Side-chain swaps in a minibinder against a Mycobacteriaceae STAS/SEC14 domain-containing protein

The target was a STAS/SEC14 domain-containing protein from Mycobacteriaceae.

Target sequence: MIEVLQDMPAGVAGIRVSGRVTANDFHQFTPALDRMLDTDEIRFVEVIGSDYEGFGPGGLLADVKQGFRTIKHLRGFKRTAVVTDKEWIGHTLHALAWMIPGEVALFGLDQIDAAKQWAAS

Starting binder sequence: HLSPFQQEAAYTIGLIKSVLSAILNGDKKKTLKYYIEDSEDEDAEEEVEKMTEEEKDELIKDIVIFVVFGLVRFIVMLNQ

A model of the two together, with the target as the first chain:
Amino acid sequence: MIEVLQDMPAGVAGIRVSGRVTANDFHQFTPALDRMLDTDEIRFVEVIGSDYEGFGPGGLLADVKQGFRTIKHLRGFKRTAVVTDKEWIGHTLHALAWMIPGEVALFGLDQIDAAKQWAAS
Amino acid sequence: HLSPFQQEAAYTIGLIKSVLSAILNGDKKKTLKYYIEDSEDEDAEEEVEKMTEEEKDELIKDIVIFVVFGLVRFIVMLNQ
Repeated sequence: MIEVLQDMPAGVAGIRVSGRVTANDFHQFTPALDRMLDTDEIRFVEVIGSDYEGFGPGGLLADVKQGFRTIKHLRGFKRTAVVTDKEWIGHTLHALAWMIPGEVALFGLDQIDAAKQWAAS
Repeated sequence: HLSPFQQEAAYTIGLIKSVLSAILNGDKKKTLKYYIEDSEDEDAEEEVEKMTEEEKDELIKDIVIFVVFGLVRFIVMLNQ
């Protein structure tokens, strides 16, 4: 499931992922993604809940295709906060952070408010 | 005999491999064609057609980064 987060700081978009993420979840998220990508400075928070289980039906392919959709906006990314307690996600981000324009930071689930303020700043 | 997820994964790997092959062969036109088709963005073709050669080279560099990132993420997800 993908949920669009409410109560975000001005100029910050956010989502929470939980359970299995499907193609339908990505299709429902696409309008919110497009709105975020149309801003001059993209500031993003992704909360990966402890209940996240990976991809459901069509989710892997949809994730990759939404990635292609993002490529032309890649240089607009200013700050991306990833909020999770899953250590393997932190290791993957650390290994790949040099490839991503802007700043990427990892936060624990008990640090969501810090993540929002960091993404906004 | 493949499960639905295994079929989806095989298709997704095939897509990524095709883009990588175009990049490694220096086939700039084919690489940009994959970007246009797989972004599913109806404006992408017109936007690419308006680009200078330098802008296309920058886009291809970003496509390479994304392909490498996608391959690593896919391998990590298979090992969960």

All structures and effects on binding described here came from computation, not from experiment.

When Asp38Leu was modeled in the starting binder, the complex was greatly stabilized. Both the old and new side chains, in the binder's second helix, lay against target Phe68. Leucine probably made a better neighbor for the aromatic ring than a carboxylate, which is costly to shield from water. This variant became the working design.

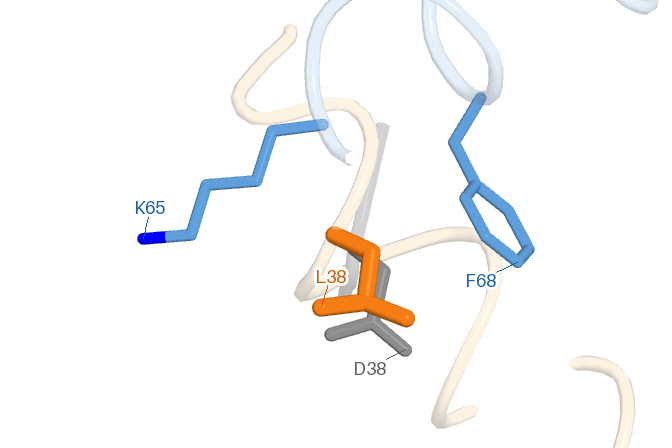
Binder swap Asp38Leu, with the old side chain in gray, the new one in orange, and target Lys65 and Phe68 in blue. Only one of the repeated predictions is pictured each time, with dashes for its possible hydrogen bonds; the discussion ignores those that don't recur across predictions.

With Gly70Lys, the binder was predicted to be tighter than the working design. The glycine, in the fourth helix, had no lasting contact with the target, whereas lysine formed a salt bridge with target Asp63 and rested against target Val64. Its charged tip and aliphatic stem may both have helped, and the swap was kept.

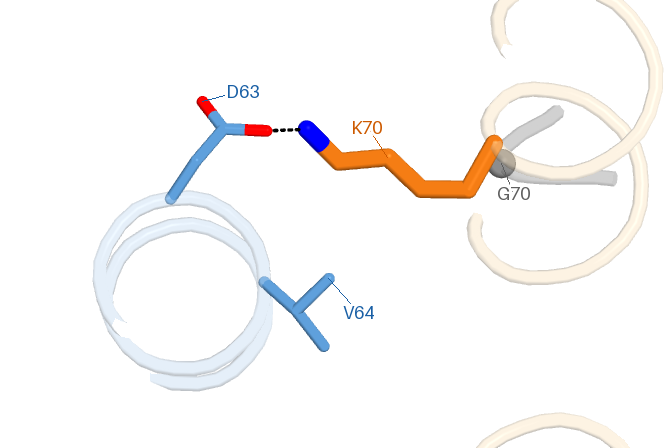
Gly70Lys with target Asp63 and Val64.

Grafting Phe69Asp onto the working design loosened its predicted grip. This fourth-helix phenylalanine had packed against target Leu96 and Ile100, but aspartate only grazed target Leu96 and Met99. The salt bridge from binder Arg73 to target Asp63 also disappeared. A short, charged side chain appeared ill suited to this hydrophobic patch, and phenylalanine was retained.

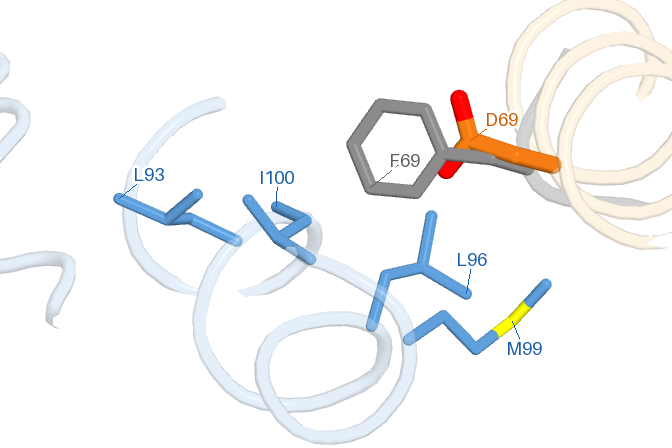
Phe69Asp with target Leu93, Leu96, Met99 and Ile100.

The Ser39Asp variant was computed to be a much weaker binder than the working design and was discarded. Serine, in the second helix, had touched target Phe68 and made a backbone hydrogen bond to target Arg69. Aspartate scarcely reached either, and binder Glu40 lost its own backbone hydrogen bond to that arginine. The larger, charged group probably prevented the close approach these bonds required.

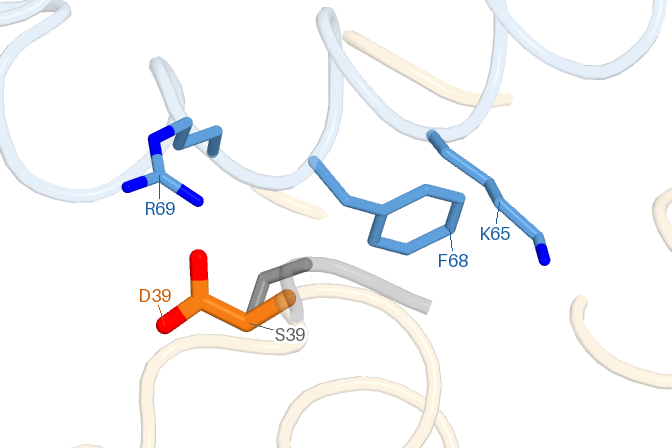
Ser39Asp with target Lys65, Phe68 and Arg69.

When Arg73Phe was modeled, the complex was strongly stabilized, and the swap was carried forward. This fourth-helix position gave up its salt bridge with target Asp63 and instead lay against target Trp88 and Thr92. Binder Phe5, Ile16 and Leu38 gained contacts with target Phe55, Val64 and Lys65, respectively. A nonpolar residue plausibly suited the site better, particularly with binder Lys70 available to pair with the aspartate.

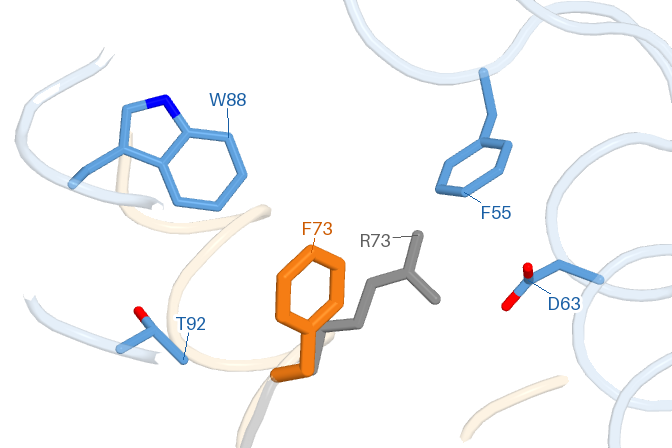
Arg73Phe with target Phe55, Asp63, Trp88 and Thr92.

With Glu8Thr, the binder was predicted to be far looser than the working design. The glutamate, in the first helix, had hydrogen-bonded to the backbone of target Gly58, Gly59, Leu60 and Leu61, at the start of a helix, where exposed amides generally welcome a negative charge. Threonine only brushed target Gly58 and Leu61, and packing shifted elsewhere. Short and neutral, it presumably could not cap that helix, so glutamate stayed.

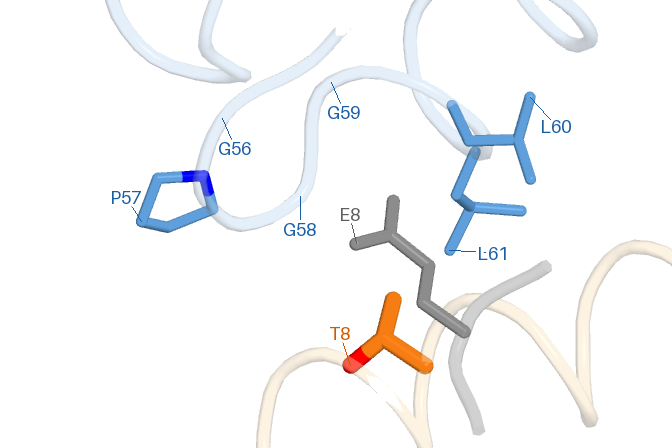
Glu8Thr with the target segment from Gly56 to Leu61.

Grafting Glu47Asp onto the working design left its predicted grip essentially unchanged. Either acid at this third-helix position formed a salt bridge with target Lys72, whose flexibility may have absorbed the difference in length. The swap was not kept.

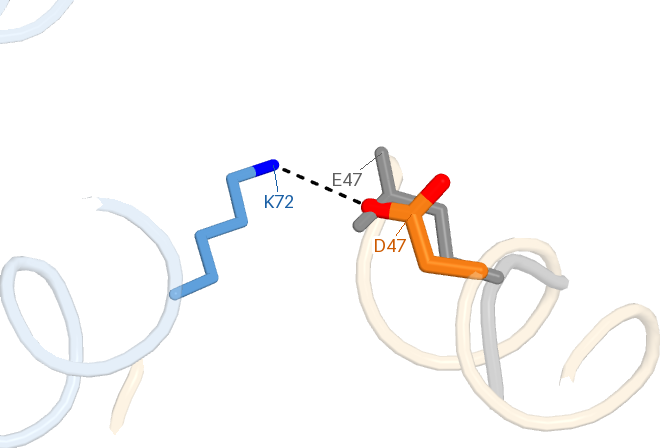
Glu47Asp with target Lys72.

The Phe74Thr variant was computed to bind much like the working design and was set aside. The fourth-helix phenylalanine had contacted target Phe55, Leu60, Asp63 and Val64, of which threonine kept only Leu60. Binder Phe5 also lost target Phe55. New packing of binder Ser39 against target Arg69, and of binder Lys70 against target Val64, may have compensated.

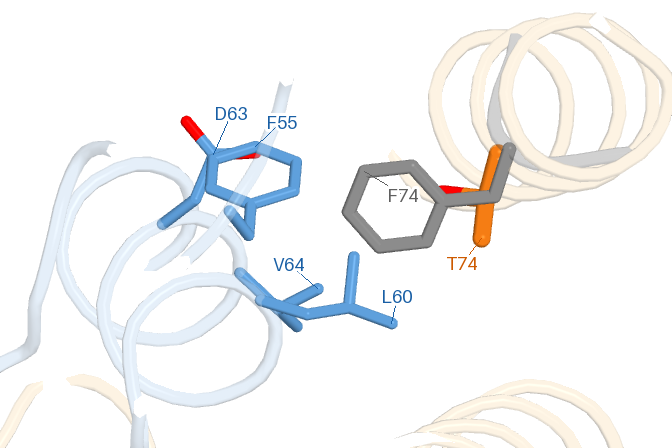
Phe74Thr with target Phe55, Leu60, Asp63 and Val64.

When Ile63Val was modeled, the stability of the complex was largely unaffected. Valine preserved this fourth-helix position's contact with target Ile71 and also touched target Phe68. The extra methyl group of isoleucine seemed dispensable, but with no clear gain the working design stood.

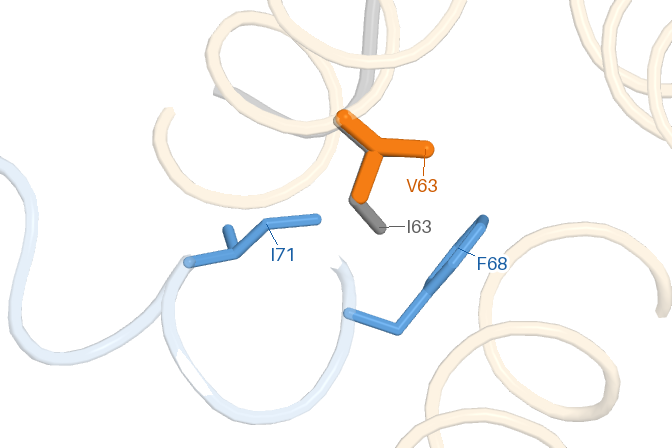
Ile63Val with target Phe68 and Ile71.

With Glu47Tyr, the binder was predicted to be on par with the working design. Tyrosine leaned on target Lys72 in place of the salt bridge, suggesting that the charge pair was not essential. Elsewhere, binder Val76 gained contact with target Trp88, while binder Ile63 lost target Ile71. Glutamate was retained.

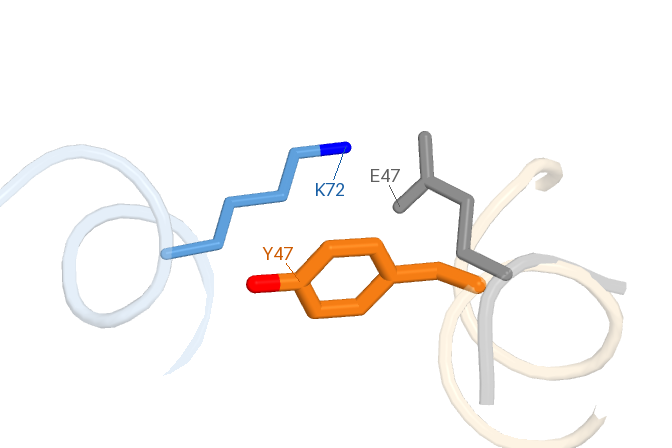
Glu47Tyr with target Lys72.

Grafting Ile63Glu onto the working design made little difference to its predicted grip, and the swap was dropped. Like valine, glutamate lay against target Phe68 as well as Ile71, perhaps using its methylene groups while its charge stayed in solvent. Binder Leu59 picked up target Lys72, and binder Leu38 lost target Lys65.

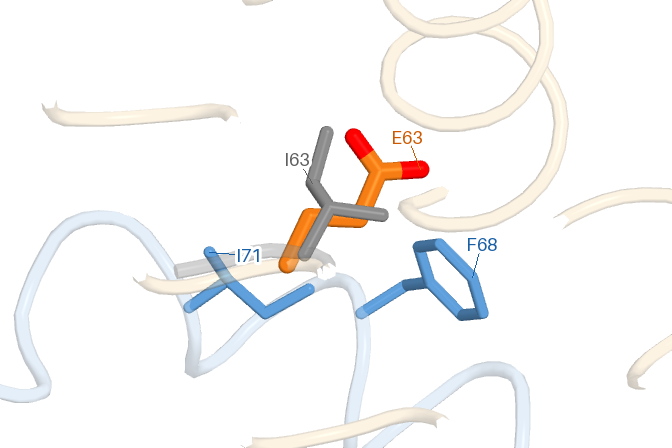
Ile63Glu with target Phe68 and Ile71.

The Phe73Val variant was computed to bind about as well as the working design. Valine lacked the ring's packing against target Trp88 and Thr92, making only glancing contact with target Thr92 and Leu96, although binder Val76 now met the tryptophan. The earlier gain at this position may therefore have owed more to removing arginine than to adding a ring. Phenylalanine remained.

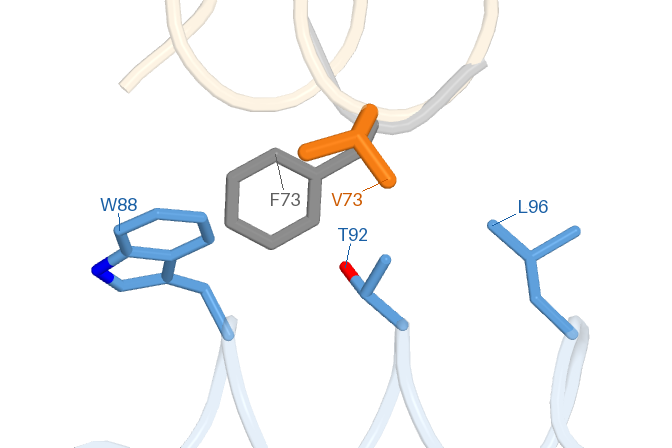
Phe73Val with target Trp88, Thr92 and Leu96.

When Phe74Tyr was modeled, the complex was about as stable as before. Tyrosine maintained the contacts with target Phe55, Leu60, Asp63 and Val64 and added a hydrogen bond to the aspartate. That bond may only have repaid the cost of taking the hydroxyl out of water. The swap was not adopted.

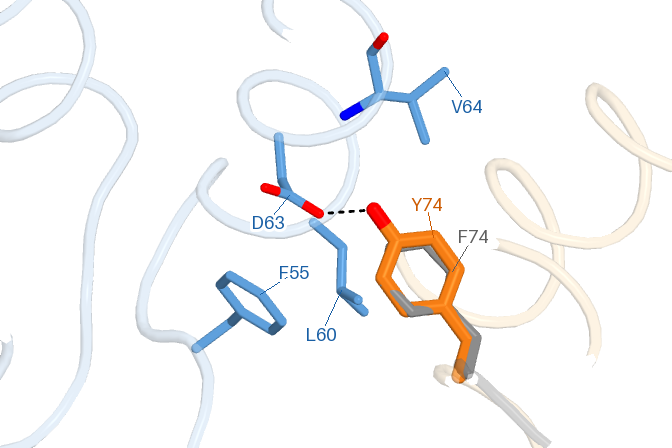
Phe74Tyr with target Phe55, Leu60, Asp63 and Val64.

With Ile65Leu, expected binding was level with that of the working design. Both isomers reached from the fourth helix to target Met99, whose pliable side chain apparently accepted either branching pattern. Isoleucine stayed.

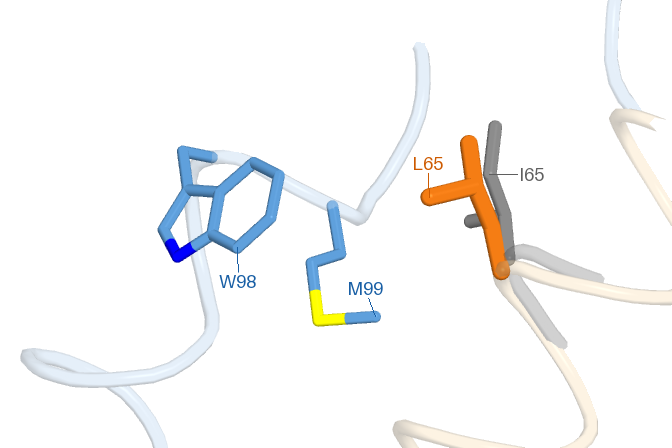
Ile65Leu with target Trp98 and Met99.

Grafting Tyr11Lys onto the working design left its modeled grip much as it was. The first-helix tyrosine had rested on target Leu61, whereas lysine found no consistent partner, and binder Ile63 lost touch with target Ile71. The tyrosine's contact thus seemed to contribute little, but the swap was not carried forward.

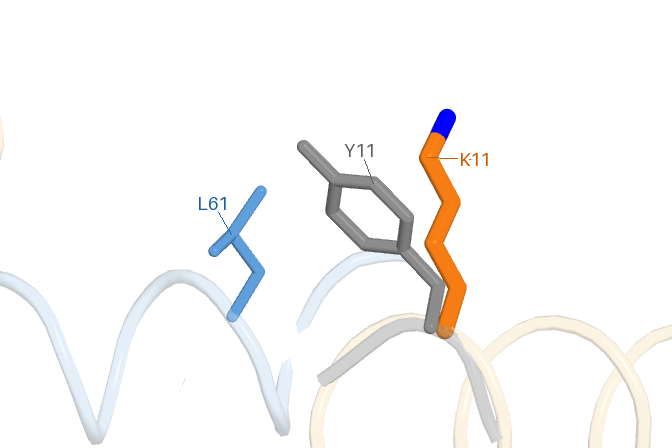
Tyr11Lys with target Leu61.

The Phe66Val variant was predicted to be a stronger binder than the working design and replaced it. Phenylalanine, in the fourth helix, had contacted target Val64, Gly67, Phe68 and Ile71, while valine touched only Gly67 and Ile71. However, binder Ile63, Ile65 and Lys70 gained packing against target Phe68, Leu74 and Asp63, respectively. The smaller side chain may have let the helices settle closer together.

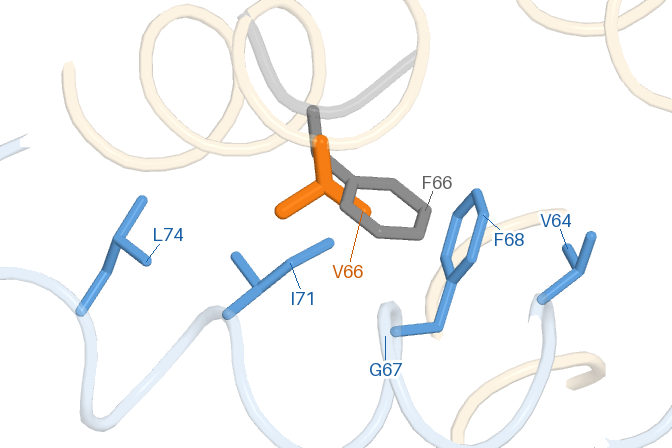
Phe66Val with target Val64, Gly67, Phe68, Ile71 and Leu74.

When Asp62Met was modeled, the stability of the complex hardly changed. The fourth-helix aspartate had touched target Leu74 and formed a salt bridge with target Arg75. Methionine lay against both, and binder Leu59 gained contact with target Ile71, so added packing perhaps offset the lost charge pair. The swap was not kept.

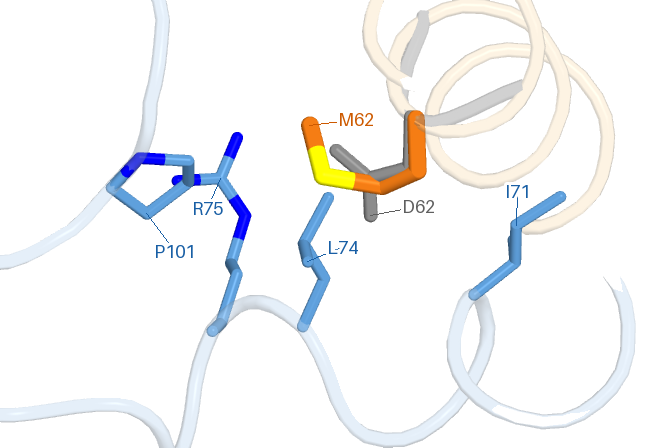
Asp62Met with target Ile71, Leu74, Arg75 and Pro101.

The best design overall combined Asp38Leu, Phe66Val, Gly70Lys and Arg73Phe. Its interface was modeled with confidence, and it was predicted to bind far better than the starting binder.

Final binder sequence: HLSPFQQEAAYTIGLIKSVLSAILNGDKKKTLKYYIELSEDEDAEEEVEKMTEEEKDELIKDIVIVVVFKLVFFIVMLNQ

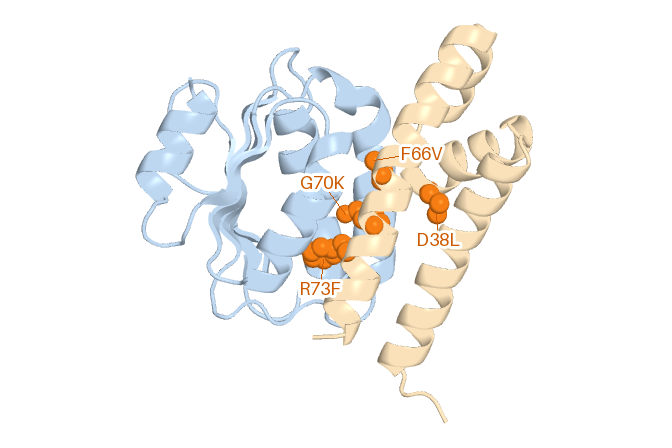
The whole final complex, with the target in pale blue, the binder in pale orange and the side chains that differ from the start as orange spheres.

Taken together, the predictions favored a largely hydrophobic binding face with a few well-placed polar residues. On the binder, these were Glu8 against the backbone of target Gly58 to Leu60, Lys70 opposite target Asp63, and the small Ser39 beside target Phe68 and Arg69. Nonpolar side chains were preferred at binder position 38, against target Phe68, at position 69, against target Leu96 and Ile100, and at position 73, where phenylalanine and valine served about equally. Opposite target Gly67, binder position 66 fared better with compact valine than with phenylalanine.

The predictions argued against aspartate at binder positions 38, 39 and 69, threonine at 8, glycine at 70 and arginine at 73. Binder positions 11, 47, 62, 63, 65 and 74 tolerated the individual swaps tried, so a contact gained or lost there was by itself a poor guide to predicted binding.